The binder covers a largely helical surface of its target, a VapC family toxin from a type II toxin-antitoxin system of Fibrobacter sp. Hydrophobic and charged side chains share this surface, with a loop along one edge.

The target sequence: MATESSQKLKVYAETTFFSYLTGRLTTDRLVTYRQMLTRSWWTNVAPLCEVFVSQHVIAEAKDGDSEQADKRLSSIAGVSELDGFKPEVIELARKLIDGFAVPKTEGADALHIATAAYYGMDVLLTWNCKHMANPFTLPKTKKILEAAGFACPNVTTPERFMEDQENE

The starting design, a minibinder of 81 residues: MANLLGQIFILKFLASVIDELDELAKEAGVDVEEVLESLLEFAEEQFKKNSDGDKVYELVEEKVDEVFEKLKEKRDKRKKQ

Predicted starting complex, target first:
């Protein structure tokens, strides 16, 4: 007992994670692969981490078809919630947009990154490779966050997370 | 920590058989989503029991073969009725 000494990774999981987690398995190979992998992460990896969401995740999870929204919200129930409406978070998101790390039309994506960075998350877990886990824009994101005094979280997918954790 | 690369490899294998599984499930009158859920559940159970990823892969592969045979039998029974 009490031999557990290291702190768990702090993981901010944004809305696309929960969309794949709760979606019905389909016959589209890529979608089904991501769905199965997301379920595996939730079952096998999440218990080893501290998982967080914010109001921005919850708000996005309510969108769309009501039955699917209910499933996403149910999976989020009991997950620790960060206050994504702090003025400092909103201002950090604005800096990301003003610095062209995130397109002006993608305010929610900027809010996810800003929330994760502000609260010192180790990981921002996402399937959004276009606007968040994007190697073309991440250096700019990191530069803006560091200039504002925040470390940049590891912005990654569940698949990449699992691949990286096999390394020492 | 679990063998995460082994888990990825097995999930890729399951994804690779989806088209054939879907076709056969339709012919057998079976909901492919239920079959996939069952296979995923089986794979998760084997990861829980076994630390040897190669052994888990063999068990999942055998289970997939078994499922294909059961679906073929059900399809053939439906065609005669």
């Amino acid at each position: 007992m009490a031999t557990e000494s290291s702190q768990k990774l702090k993981v901010y999981a944004e809305t696309t994670f929960f969309s794949y987690l709760t979606g019905r398995l389909t016959t589209d190979r890529l979608v089904t692969y991501r769905q199965m992998l997301t379920r595996s992460w939730w079952t096998n990896v999440a218990p080893l981490c501290e998982v967080f969401v914010s109001q921005h995740v919850i708000a996005e999870a309510k969108d769309g078809d009501s039955e699917q929204a209910d499933k996403r919200l149910s999976s989020i129930a009991g997950v620790s919630e960060l206050d994504g409406f702090k003025p400092e978070v909103i201002e950090l998101a604005r800096k990301l947009i003003d610095g062209f790390a995130v397109p002006k039309t993608e305010g929610a994506d900027a809010l996810h990154i800003a929330t994760a960075a502000y609260y010192g998350m180790d990981v921002l877990l996402t399937w959004n490779c276009k606007h968040m886990a994007n190697p073309f824009t991440l250096p700019k994101t990191k530069k803006i966050l560091e200039a504002a005094g925040f470390a940049c979280p590891n912005v990654t997918t569940p698949e990449r997370f699992m691949e990286d954790q096999e390394n020492e | 920590m679990a063998n995460l690369l082994g888990q990825i490899f097995i999930l890729k294998f399951l994804a690779s058989v989806i088209d054939e599984l879907d076709e056969l499930a339709k012919e057998a009158g079976v909901d492919v989503e239920e079959v996939l859920e069952s296979l995923l559940e089986f794979a998760e159970e084997q990861f829980k029991k076994n630390s040897d990823g190669d052994k888990v892969y063999e068990l999942v592969e055998e289970k997939v073969d078994e499922v294909f045979e059961k679906l073929k039998e059900k399809r053939d029974k439906r065609k005669k009725q």

All structures and effects described here are model predictions, untested by experiment. Each variant mutates the binder and is compared with the baseline, the best design so far.

## Position 11

Leu11, in the binder's first helix, rests against the target's Tyr33, Met36 and Leu37. What follows from changing leucine 11 to phenylalanine?

The mutation is predicted to stabilize the complex greatly, and it enters the baseline. Phe11 keeps those neighbors and also reaches the target's Ser40, so the larger ring probably fills this hydrophobic patch more completely.

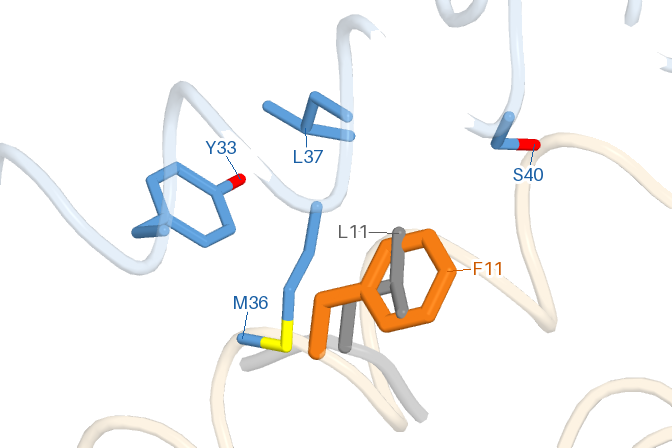
Leucine 11 (gray) to phenylalanine (orange), with the target's Tyr33, Met36, Leu37 and Ser40 in blue. Here and below, any dashes link polar atoms that lie close in one sampled model; some don't hold up in repeat predictions, and the text doesn't count them.

## Position 18

Farther along that helix, Ile18 touches the target's Thr27, Arg29 and Thr32. How does isoleucine 18 to methionine fare?

It is expected to hurt badly and is dropped. Met18 retains only Thr27, suggesting that a flexible, unbranched chain fits here less snugly than branched isoleucine.

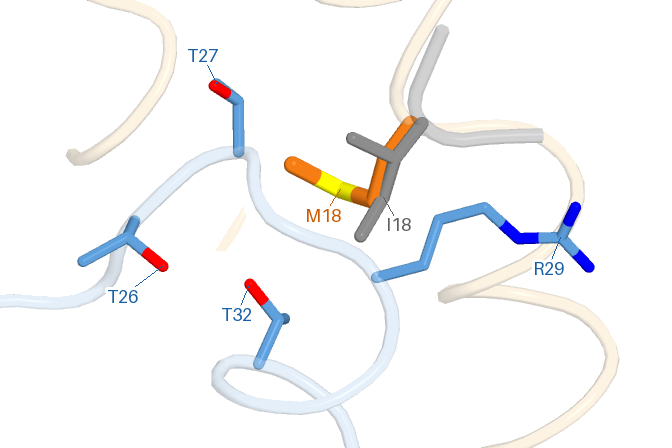
Isoleucine 18 to methionine, beside the target's Thr26, Thr27, Arg29 and Thr32.

## Positions 22 and 37

Asp22 meets the target's Thr27, while Glu37, in the second helix, touches target Leu25 and forms a salt bridge with Arg39. What about aspartate 22 to tyrosine with glutamate 37 to aspartate?

This variant is far inferior by the score, and the baseline stands. Tyr22 adds target Thr26, while the shorter Asp37 keeps the bridge but loses Leu25. Either the added bulk or the lost packing could be responsible.

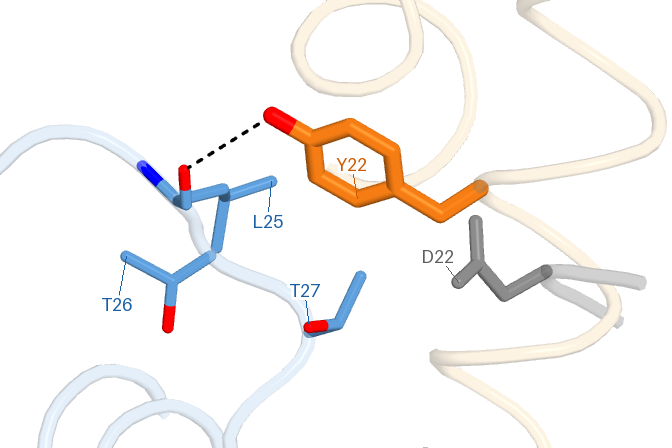
Aspartate 22 to tyrosine, near the target's Leu25, Thr26 and Thr27.

## Positions 19 and 44

Asp19 grazes the target's Thr27, and Glu44, in the second helix, has no lasting target partner. What comes of aspartate 19 to proline with glutamate 44 to methionine?

The predicted effect is positive, and both are carried forward. Pro19 lies against target Arg29, and Met44 against Ser40 and Thr43. New packing may outweigh proline's usual cost in a helix, though neither mutation can be credited alone.

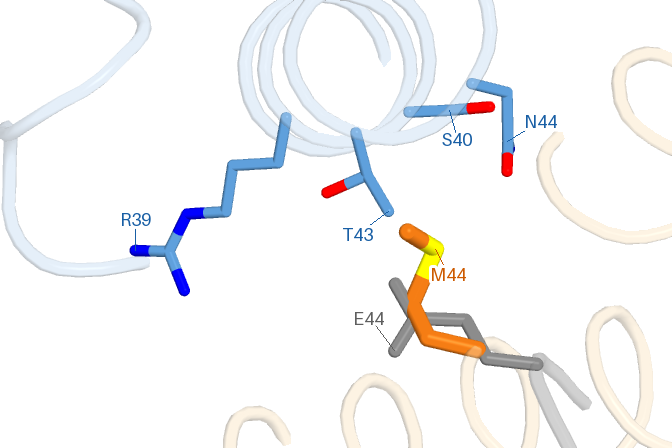
Glutamate 44 to methionine, with the target's Arg39, Ser40, Thr43 and Asn44.

## Position 33

The second helix's Glu33 forms a salt bridge with target Arg24. What does glutamate 33 to glutamine do?

The prediction hardly moves, so glutamate stays. Gln33 touches Arg24 and hydrogen-bonds to it, apparently compensating for the lost charge pair.

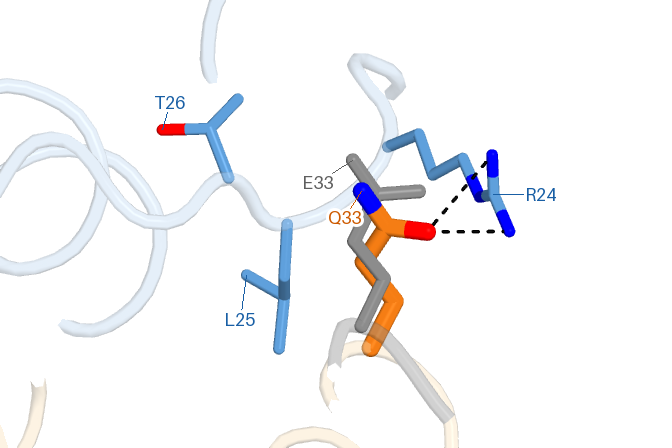
Glutamate 33 to glutamine, beside the target's Arg24, Leu25 and Thr26.

## Position 48

Lys48, also in the second helix, only brushes target Thr43. How does lysine 48 to arginine compare?

It is level by the score and is not kept. Arg48 finds no steady partner, consistent with a peripheral position.

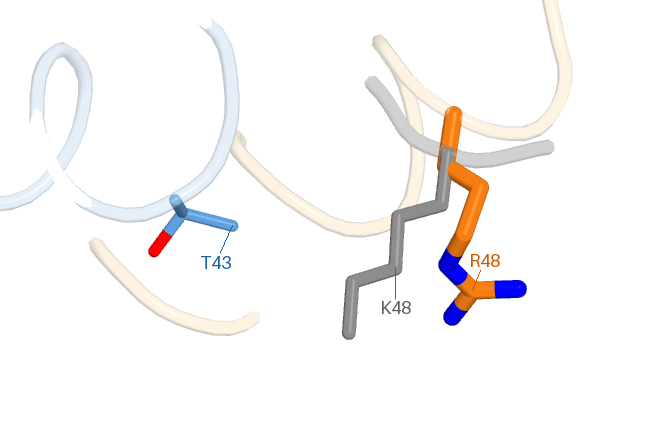
Lysine 48 to arginine, near the target's Thr43.

## Positions 32 and 33

Val32 skims Thr27 in the target's loop, where Glu33 pairs with Arg24. What if valine 32 to phenylalanine accompanies glutamate 33 to serine?

The predicted effect is neutral, and neither is adopted. Phe32 covers target Thr26 and Thr27, while Ser33 touches Arg24 and hydrogen-bonds to Leu25's backbone. These gains may offset losing the salt bridge and binder Leu40's contact with Leu25.

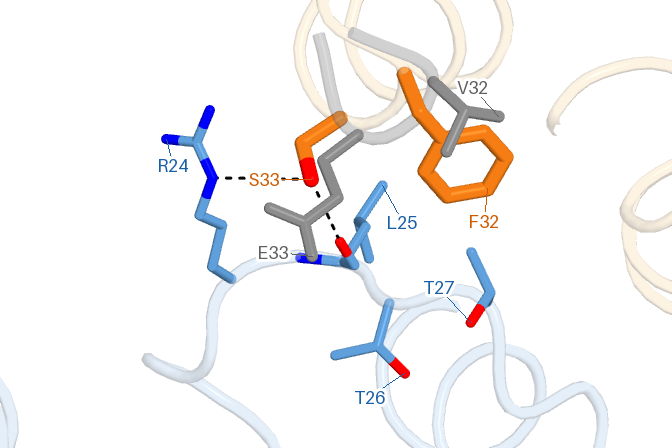
Valine 32 to phenylalanine and glutamate 33 to serine, along target residues Arg24 to Thr27.

## Positions 11 and 18

Phe11 sits on the patch around target Met36, and Ile18 against target Thr27, Arg29 and Thr32. What results from phenylalanine 11 to glycine with isoleucine 18 to threonine?

The pair is predicted to destabilize the complex severely and is discarded. The binder cannot be placed reliably, so its contacts are unknown. Lost hydrophobic bulk and glycine's tendency to loosen helices are plausible causes.

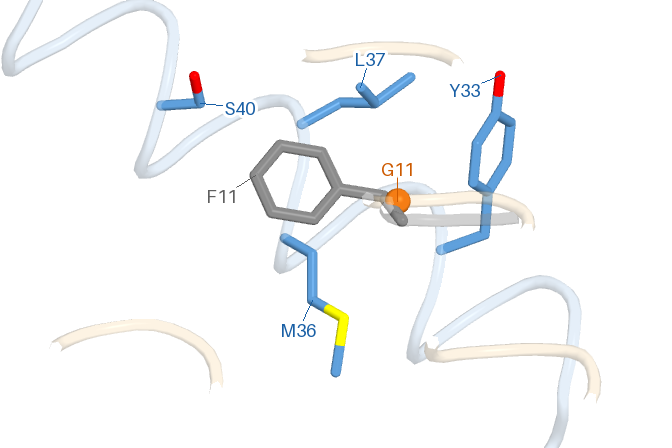
Phenylalanine 11 to glycine, with the target's Tyr33, Met36, Leu37 and Ser40.

## Positions 5 and 14

In the first helix, Leu5 touches target Glu163 and Glu166, and Leu14 touches Met36. How does leucine 5 to asparagine with leucine 14 to isoleucine turn out?

Little change is expected, and both leucines remain. Asn5 keeps Glu166 and Ile14 keeps Met36, which may preserve enough of the packing.

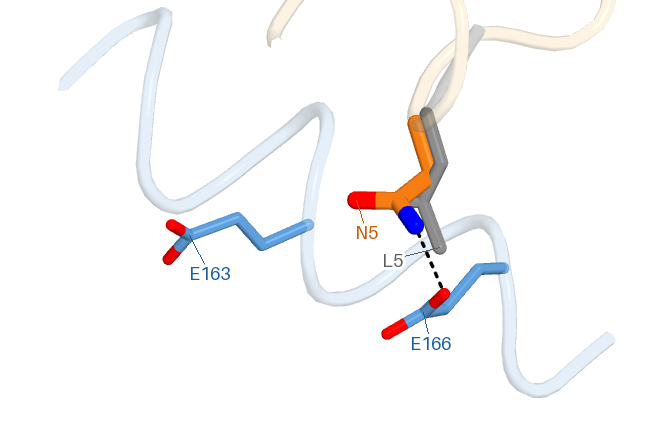
Leucine 5 to asparagine, beside the target's Glu163 and Glu166.

## Position 18 again

Ile18 nestles among the target's Thr27, Arg29 and Thr32, where loop meets helix. What is the effect of isoleucine 18 to tyrosine?

The predicted effect is strongly negative, so isoleucine stays. No trustworthy bound arrangement emerges; the ring may be too large for this corner.

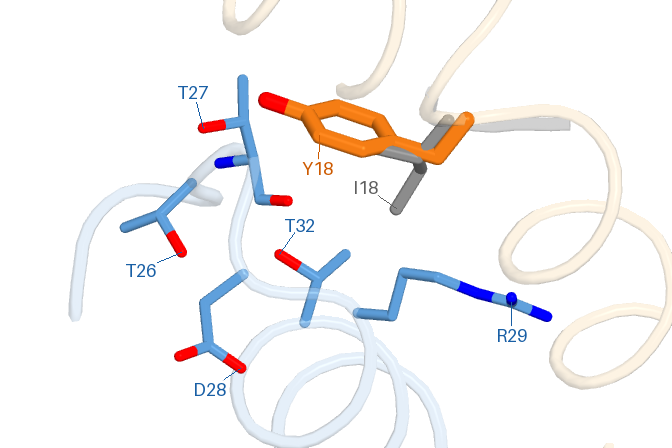
Isoleucine 18 to tyrosine, overlaid on the baseline's pose, with target residues Thr26 to Arg29 and Thr32.

## Position 15

The backbone of Ala15, in the first helix, hydrogen-bonds to target Arg29. What does alanine 15 to glutamate bring?

It is expected neither to help nor to hurt, and is left behind. Glu15 keeps that bond, leans on target Arg29 and Tyr33, and forms a salt bridge with Arg29. The cost of stripping water from the charges may cancel the gain.

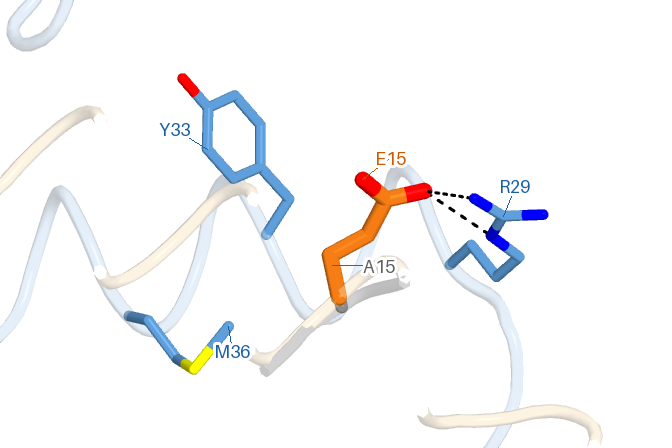
Alanine 15 to glutamate, with the target's Arg29, Tyr33 and Met36.

## Position 3

Asn3, in the binder's opening loop, makes glancing contact with target Glu166. How does asparagine 3 to serine fare?

It is superior by the score and joins the baseline. Ser3 still only grazes Glu166, while binder Met1 shifts from target Leu48 to Asn44, and binder Leu4 loses Gln165. These contacts do not explain the gain.

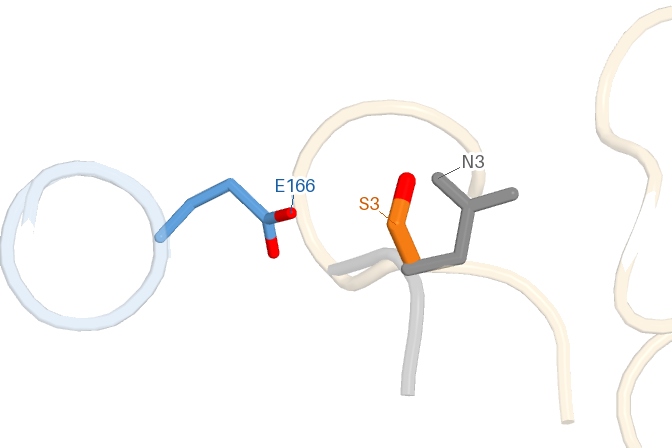
Asparagine 3 to serine, near the target's Glu166.

## Position 15 again

Ala15 still meets target Arg29 through its backbone. What about alanine 15 to tryptophan?

This mutation is expected to hurt and is rejected. Trp15 lies against target Arg29 and Tyr33, but binder Glu33 loses its packing against Arg24. The bulky ring perhaps nudges the binder out of position.

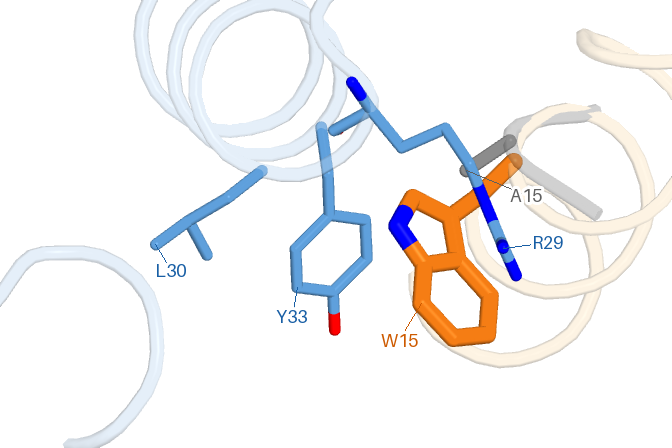
Alanine 15 to tryptophan, beside the target's Arg29, Leu30 and Tyr33.

## Position 11 again

Phe11 contacts the target's Tyr33, Met36, Leu37 and Ser40. What follows from phenylalanine 11 to glutamate?

It is predicted to destabilize the complex greatly, so phenylalanine remains. Glu11 keeps Tyr33 and Met36 and hydrogen-bonds to Ser40, but loses Leu37, and binder Val32, Leu40 and Met44 also lose contacts. Burying a charge among hydrophobic residues is probably costly.

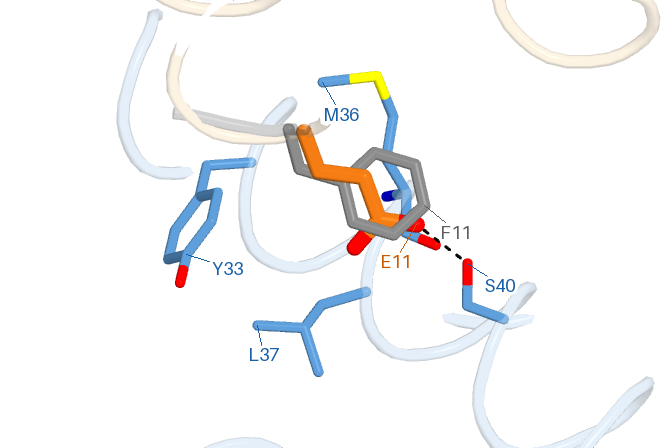
Phenylalanine 11 to glutamate, with the target's Tyr33, Met36, Leu37 and Ser40.

## Positions 5 and 33

Leu5 lies against target Glu163 and Glu166, and Glu33 pairs with Arg24. What happens with leucine 5 to proline plus glutamate 33 to glutamine?

The variant roughly ties with the baseline, which stands. Pro5 only skims the target's end, binder Leu4 loses its backbone bond to Glu166, and Gln33 again hydrogen-bonds to Arg24. Proline may be tolerated because it sits near the helix's start.

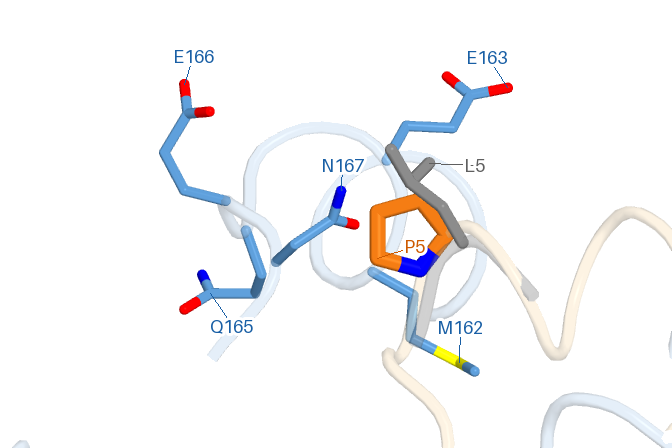
Leucine 5 to proline, near the target's Met162, Glu163, Gln165, Glu166 and Asn167.

## Position 8

Ile8, in the first helix, touches target Met162. How does isoleucine 8 to valine compare?

No real difference is predicted, and isoleucine is retained. Val8 meets target Leu37, Met162 and Glu163, while binder Leu4 loses its bond to Glu166. Small adjustments seem to accommodate the similar side chain.

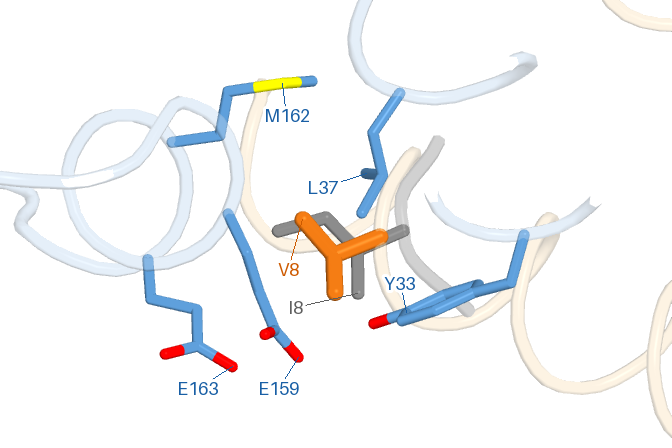
Isoleucine 8 to valine, with the target's Tyr33, Leu37, Glu159, Met162 and Glu163.

## Position 26

Lys26, late in the first helix, has no persistent target contact. What does lysine 26 to arginine do?

The predicted effect is negligible, and lysine stays. Arg26 also lacks a partner, probably because it is too far from the target.

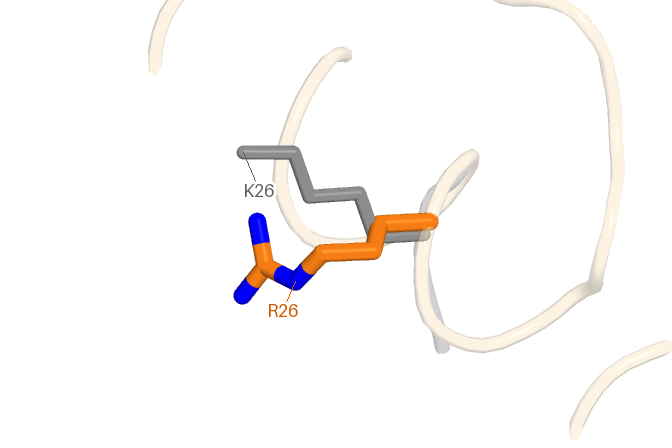
Lysine 26 to arginine, with no target residue close enough to draw.

## What this target wants

The best design is far superior to the start by the score, and its interface is predicted with confidence. It carries asparagine 3 to serine, leucine 11 to phenylalanine, aspartate 19 to proline and glutamate 44 to methionine.

Its sequence: MASLLGQIFIFKFLASVIPELDELAKEAGVDVEEVLESLLEFAMEQFKKNSDGDKVYELVEEKVDEVFEKLKEKRDKRKKQ

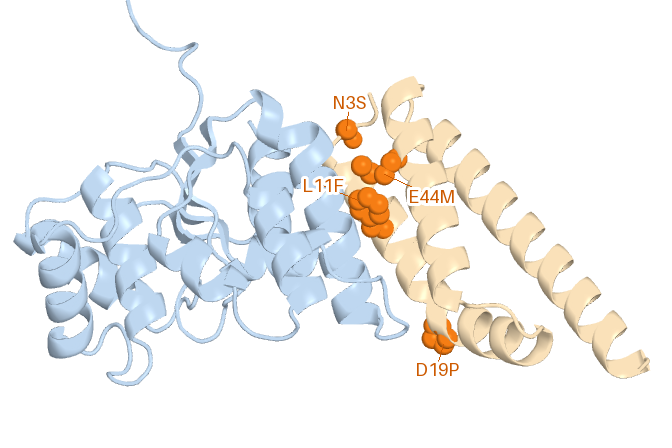
The whole final complex, with the target pale blue, the binder pale orange and the mutated side chains as orange spheres.

The predictions favor two hydrophobic anchors on the binder's first helix. Position 11 does best with phenylalanine's ring against the target's Tyr33, Met36, Leu37 and Ser40, and position 18 with branched isoleucine against Thr27, Arg29 and Thr32. They also favor binder Pro19 and Met44, tested only together, and Ser3, for unclear reasons. Binder positions 5, 8, 14, 26, 32, 33 and 48 tolerate the substitutions tried.

The predictions argue against a negative charge at 11, methionine or tyrosine at 18, shrinking both anchors together, tryptophan at 15, and combining Tyr22 with Asp37. Adding a salt bridge to target Arg29 or replacing the one to Arg24 makes little difference, so fit at the anchors appears to matter more than those charge pairs.